# Substitutions in a minibinder against a Succinimonas tetratricopeptide repeat protein

The target was a tetratricopeptide repeat protein from Succinimonas, possibly a single domain of it.

Target sequence: MLEQTYLEKDELQKLVDIAFAGCSKGRVPEARTVFAKILEAVPGYTPAKVGLAFTHVVVDDFPPADEMLTDLLGEDPDNDDARGFLVLSKFLQKDGDAVDALMGEFRDHDSAGYRLASSLNDVTR

Starting binder sequence: MLVEIVKELYEDVLGDSFKSYGIDPKKDDKENLKIILDLFFKFMTRDKIYSLILNFVLERKKS

Computed backbone of the complex, before any changes:
């Protein structure tokens, strides 16, 4: 089904994106299945790992989400999507100190992750 | 099937005004997935998806 480059990179990213959208609408099991299927085919596909973490955030299961996102940032400190969703997770946890620290770590203020995190930070501050 | 899950996500995100035209159970799953994804991104952008995520958070803050 989704085995070894069966889908092109553009299609993998689109699949991740529709799963994120579905997850934000409450379709958590469906989104999780999509992310898991991508990772079965491409085990190192980082955008799907961020998606899996988001499926935990949506149901307030913060510890595994935060661990996954932190591990991704350890592997690539410039992964602004992972940082942006970690901000989202800490924001929902009401951990303002963690949000402030993460916002200071962004180096690319044009990234989608930065824009998401910045929008969250602006709305409640 | 992954195709059916993705079709459900498409319909839920875009609403009942969108239909899965061109989906054919005789076609390969890759072909059907590509059709759904191409159609979804005629109406959706990554910026709009991030707006949905922001709205999810804002709905939680109102509770």
């Amino acid at each position: 089904m989704l085995e070894q480059t069966y889908l092109e990179k553009d299609e993998l990213q689109k699949l991740v994106d529709i799963a994120f959208a579905g997850c934000s609408k409450g379709r958590v099991p469906e989104a999780r299945t999509v992310f898991a299927k991508i990772l079965e085919a491409v085990p190192g596909y980082t955008p799907a790992k961020v998606g899996l973490a988001f499926t935990h955030v949506v149901v307030d299961d913060f510890p595994p989400a935060d661990e996954m996102l932190t591990d991704l940032l350890g592997e690539d400190p410039d992964n602004d999507d992972a940082r942006g969703f970690l901000v989202l997770s800490k924001f929902l946890q009401k951990d303002g100190d963690a949000v402030d620290a993460l916002m200071g770590e962004f180096r690319d203020h044009d990234s989608a992750g930065y824009r998401l995190a910045s929008s969250l930070n602006d709305v409640t501050r | 099937m992954l195709v059916e899950i993705v079709k459900e996500l498409y319909e839920d995100v875009l609403g009942d005004s969108f239909k899965s035209y061109g989906i054919d159970p005789k076609k390969d799953d890759k072909e059907n997935l590509k059709i759904i994804l191409d159609l979804f991104f005629k109406f959706m952008t990554r910026d709009k998806i991030y707006s949905l995520i922001l709205n999810f958070v804002l709905e939680r803050k109102k509770s």

All structures were modeled rather than measured, and every effect on binding is a prediction derived from them.

Candidate 1. The binder's leucine 33 was changed to phenylalanine, aspartate 47 to glutamate and leucine 58 to glutamine; relative to the starting design, which served as the reference, predicted binding deteriorated sharply. Leu33 in helix 2 had grazed target Leu7, while in helix 3 Asp47 had lacked a stable partner and Leu58 had rested against target Val123. The candidate could not be placed reliably on the target, so its contacts offered no explanation.

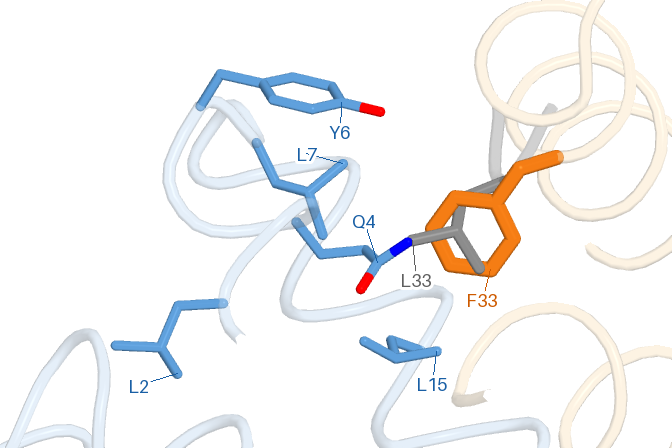
Leucine 33 to phenylalanine near target Leu7 and Leu15, with the old side chain in gray, the new one in orange and target residues in blue. Dashes in these pictures mark polar contacts in a single prediction; the text goes by what most predictions agree on, which may be fewer bonds.

Candidate 2. For methionine 1 to lysine, glutamate 8 to glutamine and phenylalanine 56 to alanine, predicted binding was essentially flat, and the reference was kept. Position 1 had contributed little contact. Gln8 in helix 1 still lay against target Arg27, giving up a salt bridge but also escaping the like charge of target Glu30, effects that may have offset each other. Ala56 lost the ring's contact with target Val58.

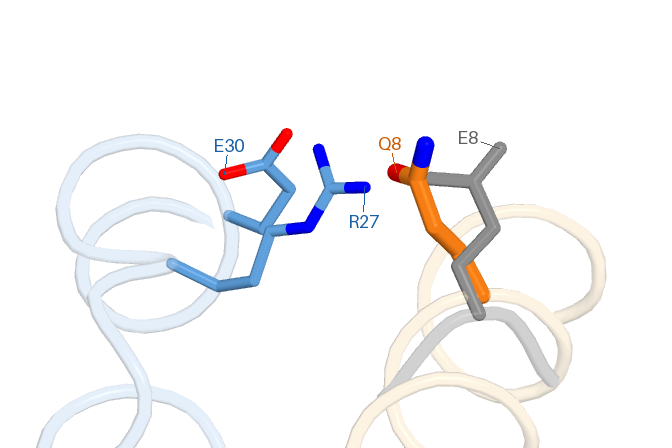
Glutamate 8 to glutamine beside target Arg27 and Glu30.

Candidate 3. With the reference as the baseline, aspartate 12 to glutamate, isoleucine 49 to threonine and arginine 60 to isoleucine greatly lowered predicted affinity. Glu12 kept the salt bridge to target Arg27 and also reached Lys25. In helix 3, Thr49 retained target Ala21 but lost Asp17. Arg60 had formed a salt bridge with target Asp60, hydrogen-bonded to the Val58 backbone and leaned on Leu92. Isoleucine did none of this, making it a plausible but unisolated cause.

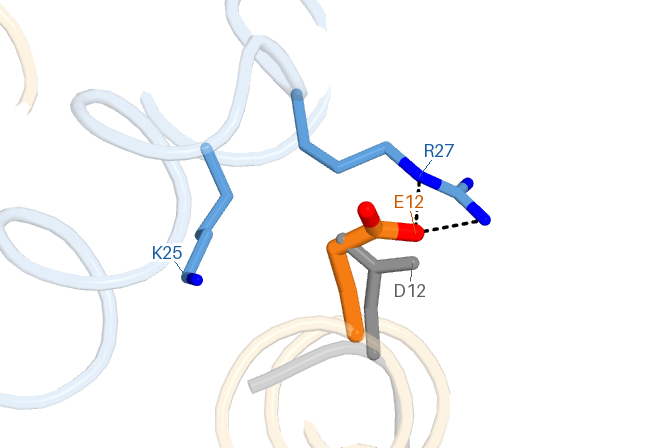
Aspartate 12 to glutamate beside target Lys25 and Arg27.

Candidate 4. Helix 3 received leucine 52 to valine, isoleucine 53 to methionine and lysine 61 to arginine; relative to the reference, predicted binding deteriorated. Position 52 remained peripheral. Ile53 had sat among target Phe20, Phe54, Phe85 and Leu116, and the more flexible methionine kept only the aromatic partners. Arg61 gained a salt bridge to target Asp60 and hydrogen bonds to the Val57 and Val58 backbone, but these did not rescue the combination.

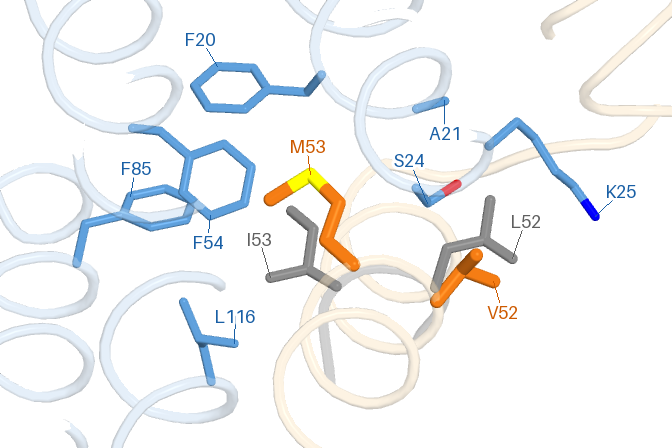
Isoleucine 53 to methionine and leucine 52 to valine near target Phe20, Ser24, Phe54, Phe85 and Leu116.

Candidate 5. For isoleucine 49 to valine alone, predicted binding was about level with the reference, which was retained. Valine contacted target Asp17 and Ala21 just as isoleucine had, suggesting that the extra methyl group was dispensable. Elsewhere, the salt bridge from binder Glu8 to target Arg27 disappeared without evident cost.

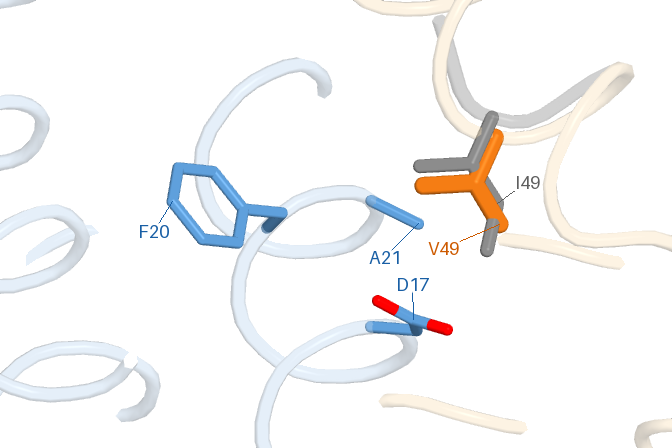
Isoleucine 49 to valine near target Asp17, Phe20 and Ala21.

Candidate 6. Against the same baseline, aspartate 12 to glutamate alone raised predicted affinity, and this candidate became the reference. The longer helix 1 side chain preserved the salt bridge to target Arg27 and added packing against Lys25, so extra reach toward this basic patch probably helped. Binder Leu9 also gained target Ala19. The result pointed to position 49 or 60 as the source of the loss in candidate 3.

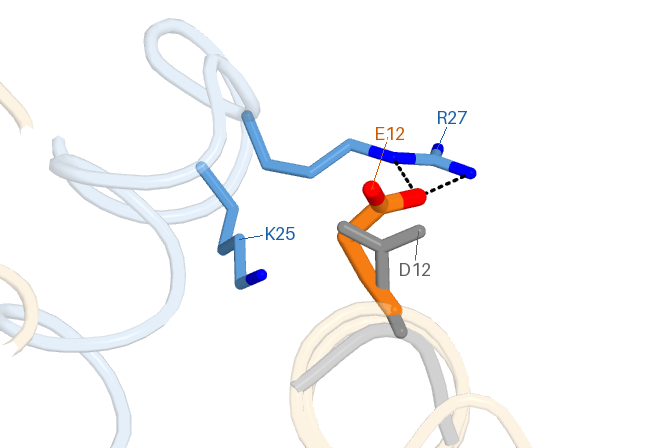
Aspartate 12 to glutamate with target Lys25 and Arg27.

Candidate 7. Leucine 2 to tryptophan, leucine 37 to tyrosine and phenylalanine 41 to tryptophan were combined; relative to the new reference, predicted binding deteriorated severely. Trp2 extended from target Val34 to Leu15 and Lys37, Tyr37 added a hydrogen bond to target Glu11, and Trp41 stayed on target Lys14 and Asp17. However, the helix 2 salt bridges from Lys34 to target Glu11 and from Asp38 to target Lys14 were lost. The added bulk may have disturbed the seating of that helix.

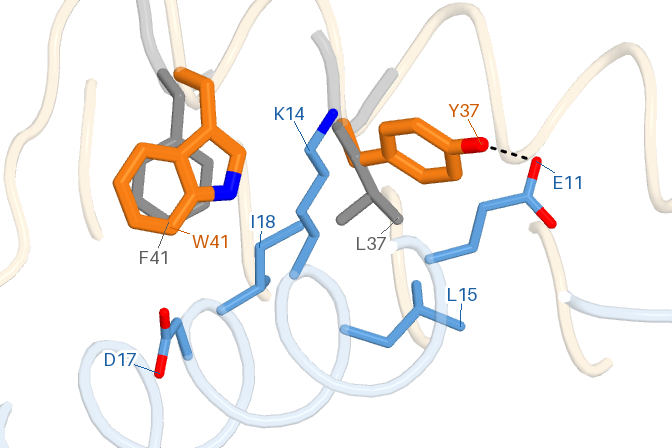
Leucine 37 to tyrosine and phenylalanine 41 to tryptophan near target Glu11, Lys14, Leu15 and Asp17.

Candidate 8. For leucine 2 to lysine, tyrosine 10 to phenylalanine and lysine 34 to methionine, predicted binding was far down from the reference. Lys2 abandoned the hydrophobic contact with target Val34, and uncharged Met34 stayed against target Glu11 without a salt bridge. Phe10, like the tyrosine, only brushed target Ile18. Either lost interaction could have contributed.

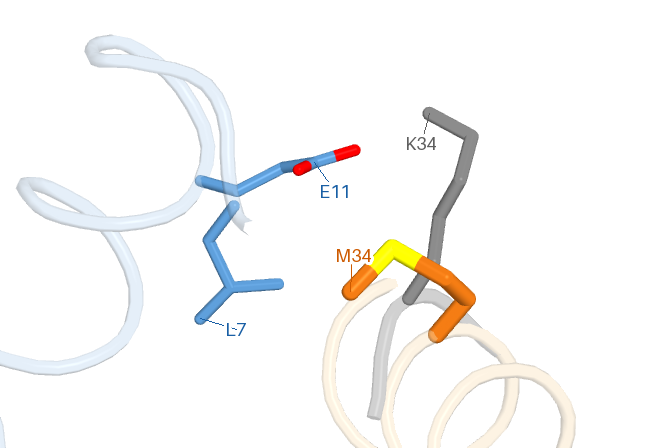
Lysine 34 to methionine near target Leu7 and Glu11.

Candidate 9. Taking the Glu12 reference as the baseline, isoleucine 49 to valine kept predicted affinity about the same and was not adopted. Valine again preserved the contacts with target Asp17 and Ala21. Binder Leu9 lost target Ala19, a contact that apparently mattered little.

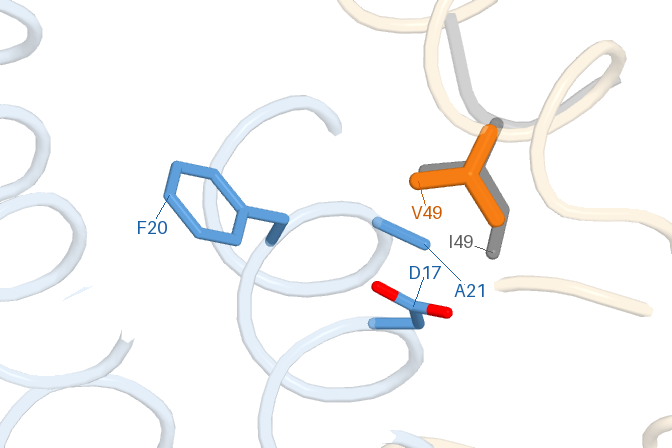
Isoleucine 49 to valine beside target Asp17, Phe20 and Ala21.

Candidate 10. Isoleucine 5 was changed to leucine, tyrosine 10 to histidine and tyrosine 50 to alanine; relative to the reference, predicted binding deteriorated greatly. Leu5 kept target Glu30 and Thr33 and added Val34, while His10 remained marginal at target Ile18. In helix 3, removing the Tyr50 ring ended the packing on target Ala112, and binder Glu12 also lost target Lys25. The missing ring was a reasonable suspect, though it was not tested alone.

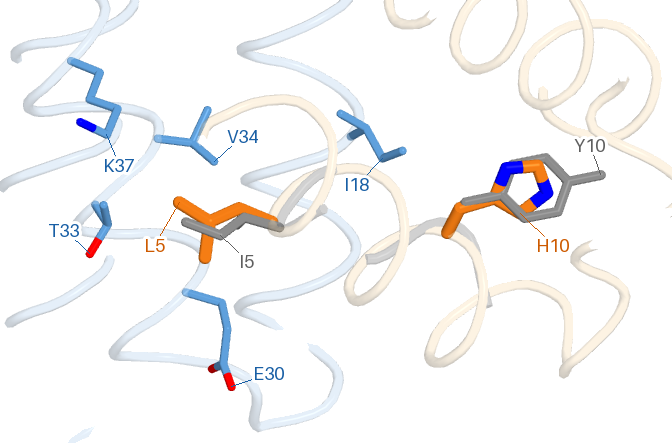
Isoleucine 5 to leucine and tyrosine 10 to histidine near target Ile18, Glu30, Thr33 and Val34.

Candidate 11. For leucine 2 to alanine, arginine 46 to tyrosine and arginine 60 to glutamate, predicted binding was steeply down from the reference. Ala2 no longer reached target Val34. Tyr46 traded the salt bridge with target Asp17 for contact with Ala112, and binder Tyr50 shifted toward target Arg115 and Leu116. Glu60 put a negative charge beside target Asp60, where arginine had paired with it. Helix 3 thus appeared poorly matched to these acidic sites.

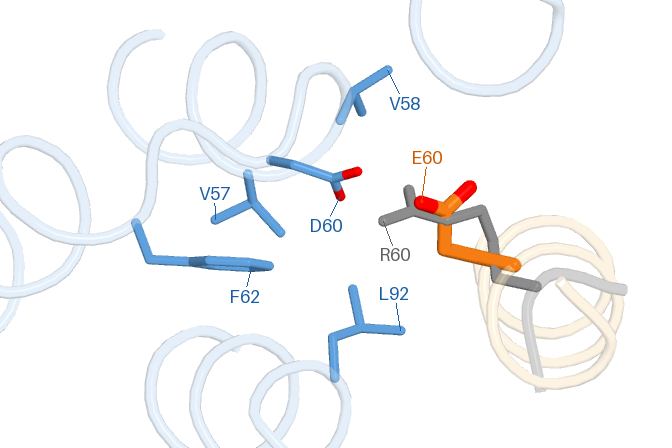
Arginine 60 to glutamate near target Val58, Asp60 and Leu92.

Candidate 12. With the reference as the baseline, phenylalanine 41 to alanine, isoleucine 49 to valine and valine 57 to alanine raised predicted affinity, and all three were carried forward. Ala41 kept target Lys14 and Val49 kept target Ala21, but both lost Asp17. Ala57 only skimmed target Leu88, Phe91, Leu92 and Leu120, against which valine had packed. Meanwhile, binder Val6, Leu9 and Phe40 gained target Ile18, Gly22 and Asp17, respectively. Smaller side chains may have let the helices settle differently; since Val49 alone had been neutral, position 41 or 57 was the likelier source.

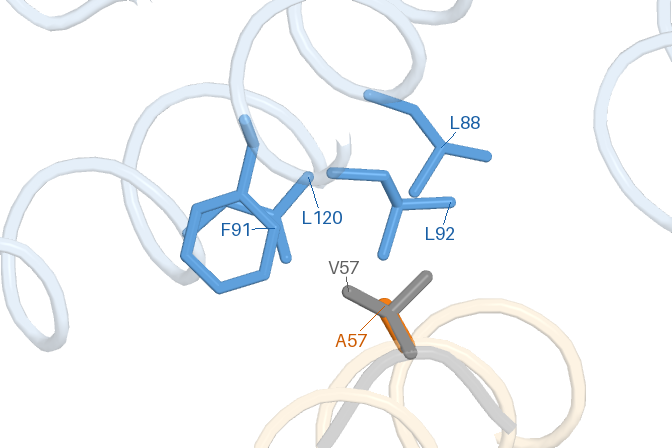
Valine 57 to alanine facing target Leu88, Phe91, Leu92 and Leu120.

Candidate 13. Valine 6 to alanine, aspartate 28 to threonine and lysine 48 to glutamate came next; relative to the updated reference, predicted binding persisted about unchanged, and none was kept. Ala6 in helix 1 largely withdrew from target Ile18, apparently at little cost. Loop position 28 and helix 3 position 48 had no lasting target contact before or after.

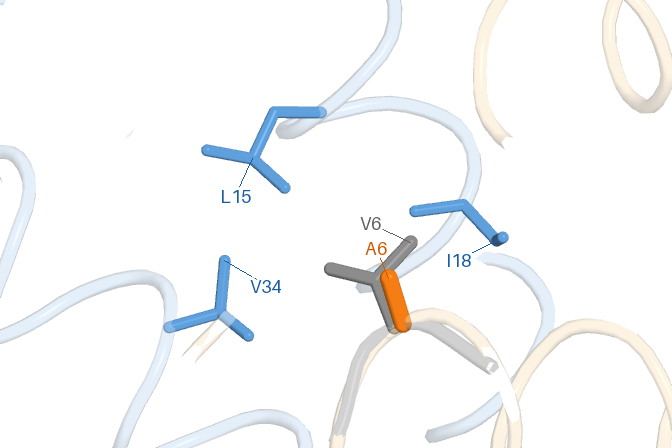
Valine 6 to alanine near target Leu15, Ile18 and Val34.

Candidate 14. For isoleucine 5 to tyrosine, leucine 52 to glutamate and phenylalanine 56 to valine, predicted binding was down from the reference. Tyr5 kept target Glu30 and Thr33, and Glu52 exchanged packing on target Ala21 for a salt bridge to Lys25. Phe56 had by now spanned target Ser24, Phe54, Val58 and Leu92, whereas valine only grazed Ser24. Lost hydrophobic packing may have outweighed the new charge pair, although Ala56 had been tolerated in candidate 2.

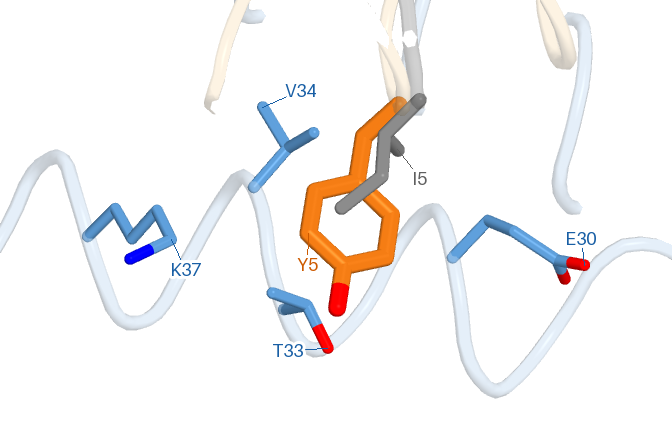
Isoleucine 5 to tyrosine near target Glu30, Thr33, Val34 and Lys37.

Candidate 15. With the reference as the baseline, isoleucine 5 to threonine, glutamate 12 to tyrosine and isoleucine 53 to methionine strongly lowered predicted affinity. Thr5 retained the same partners as isoleucine. Tyr12 hydrogen-bonded to the backbone of target Lys25 but could not form the salt bridge to Arg27. Met53 again lost target Leu116, and binder Tyr50 lost target Phe85. Both charge pairing and hydrophobic fit may have suffered.

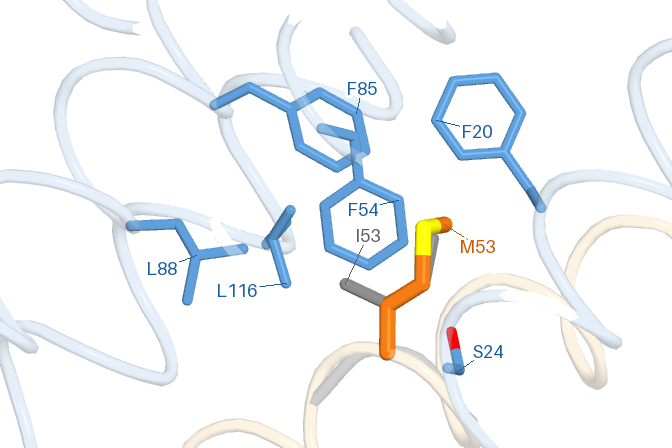
Isoleucine 53 to methionine among target Phe20, Phe54, Phe85 and Leu116.

Candidate 16. Lysine 30 was changed to glutamate, leucine 52 to aspartate and alanine 57 to valine; relative to the reference, predicted binding deteriorated. Position 30 in helix 2 stayed on target Tyr6, while Asp52 lost target Ala21. Val57 restored packing on target Leu88, Phe91, Leu92 and Leu120, yet binder Ile53 and Leu54 both lost target Leu116. This was consistent with a preference for a small residue at 57, though the accompanying substitutions left it uncertain.

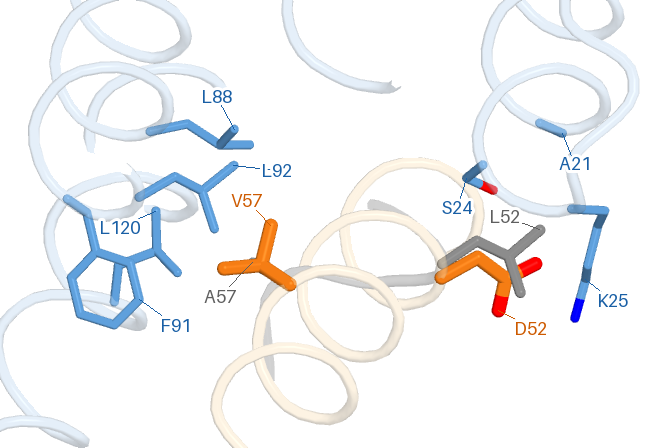
Alanine 57 to valine and leucine 52 to aspartate near target Ala21, Lys25, Leu88, Phe91 and Leu120.

Candidate 17. For glutamate 11 to asparagine, serine 20 to proline and serine 51 to glycine, predicted binding was up, and the candidate became the reference. These positions, in helix 1, a loop and helix 3, had no persistent target contact before or after. Binder Phe40 gained target Ala21, but the contacts did not otherwise explain the gain. An effect on the binder's own conformation, such as loop stiffening by proline, was possible.

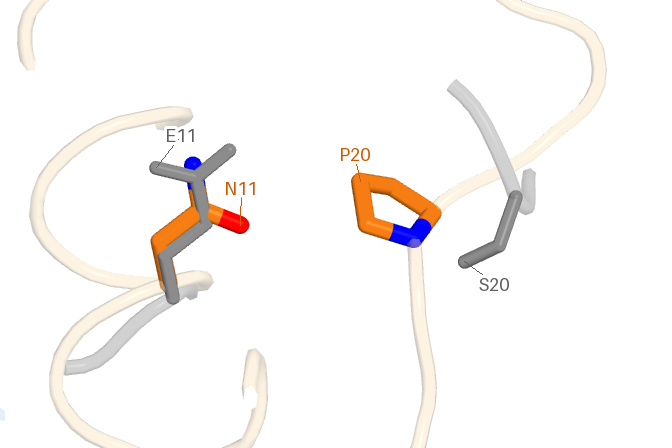
Glutamate 11 to asparagine and serine 20 to proline, with no target residue close enough to be drawn.

Candidate 18. Against this baseline, isoleucine 53 to proline alone sharply lowered predicted affinity. Proline kept target Phe54 and Phe85 but lost Phe20 and Leu116. Nearby, binder Val49, Tyr50 and Phe56 lost target Ala21, Leu116 and Ser24, respectively. Proline lacks the amide hydrogen needed within a helix, so it probably distorted helix 3 as well as underfilling the pocket.

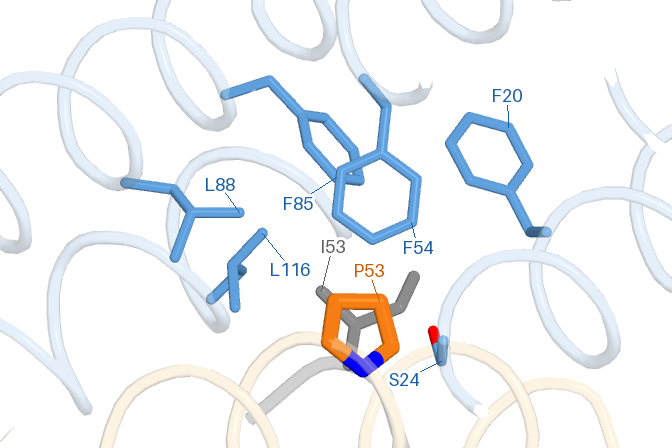
Isoleucine 53 to proline among target Phe20, Phe54, Phe85 and Leu116.

Candidate 19. Valine 6 to alanine, leucine 9 to aspartate and aspartate 29 to glutamate were combined; relative to the reference, predicted binding deteriorated. Ala6 again drew back from target Ile18, and position 29 stayed clear of the target. Asp9 kept target Ile18 and Gly22, lost Glu30 and formed a salt bridge to Arg27, while binder Glu12 lost its own bridge to that arginine. Because Ala6 had been tolerated earlier, the likelier cause was a charge placed against hydrophobic Ile18, competing with Glu12.

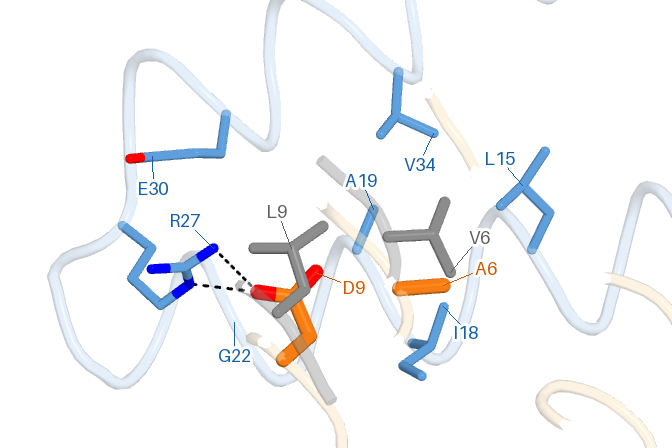
Leucine 9 to aspartate and valine 6 to alanine near target Ile18, Gly22, Arg27 and Glu30.

The best design overall was candidate 17, which accumulated the substitutions of candidates 6, 12 and 17. It was predicted to bind far better than the starting design, and its interface was modeled with confidence.

Final binder sequence: MLVEIVKELYNEVLGDSFKPYGIDPKKDDKENLKIILDLFAKFMTRDKVYGLILNFALERKKS

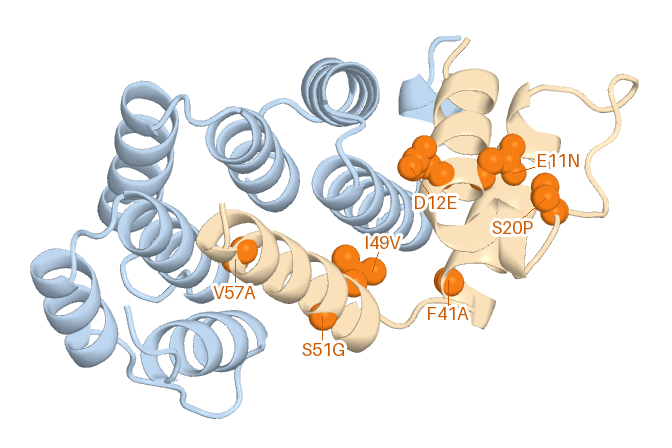
The final complex, with the target in pale blue, the binder in pale orange and side chains that differ from the start as orange spheres.

The predictions favored a hydrophobic face on binder helix 3, centered on Ile53 against target Phe20, Phe54, Phe85 and Leu116 and flanked by Tyr50, Leu54, Phe56 and Leu58. On the other helices, they favored nonpolar Leu2 against target Val34, Ile5 against Thr33, Leu9 and Phe40 against Ile18, and Leu37 against Leu15. Alanine appeared to suffice at binder positions 41 and 57, and valine at 49.

Around this core, the models favored complementary charges: binder Glu12 at target Lys25 and Arg27, binder Lys34 and Asp38 at target Glu11 and Lys14, and binder Arg46 and Arg60 at target Asp17 and Asp60. They disfavored proline at binder position 53 and, less certainly, methionine there, bulkier residues at 37 and 41, acids at 9, 52 and 60, and removal of the Tyr50 ring. Only the effects of Glu12, Val49 and Pro53 were isolated; the other preferences were inferred from combined substitutions and modeled contacts.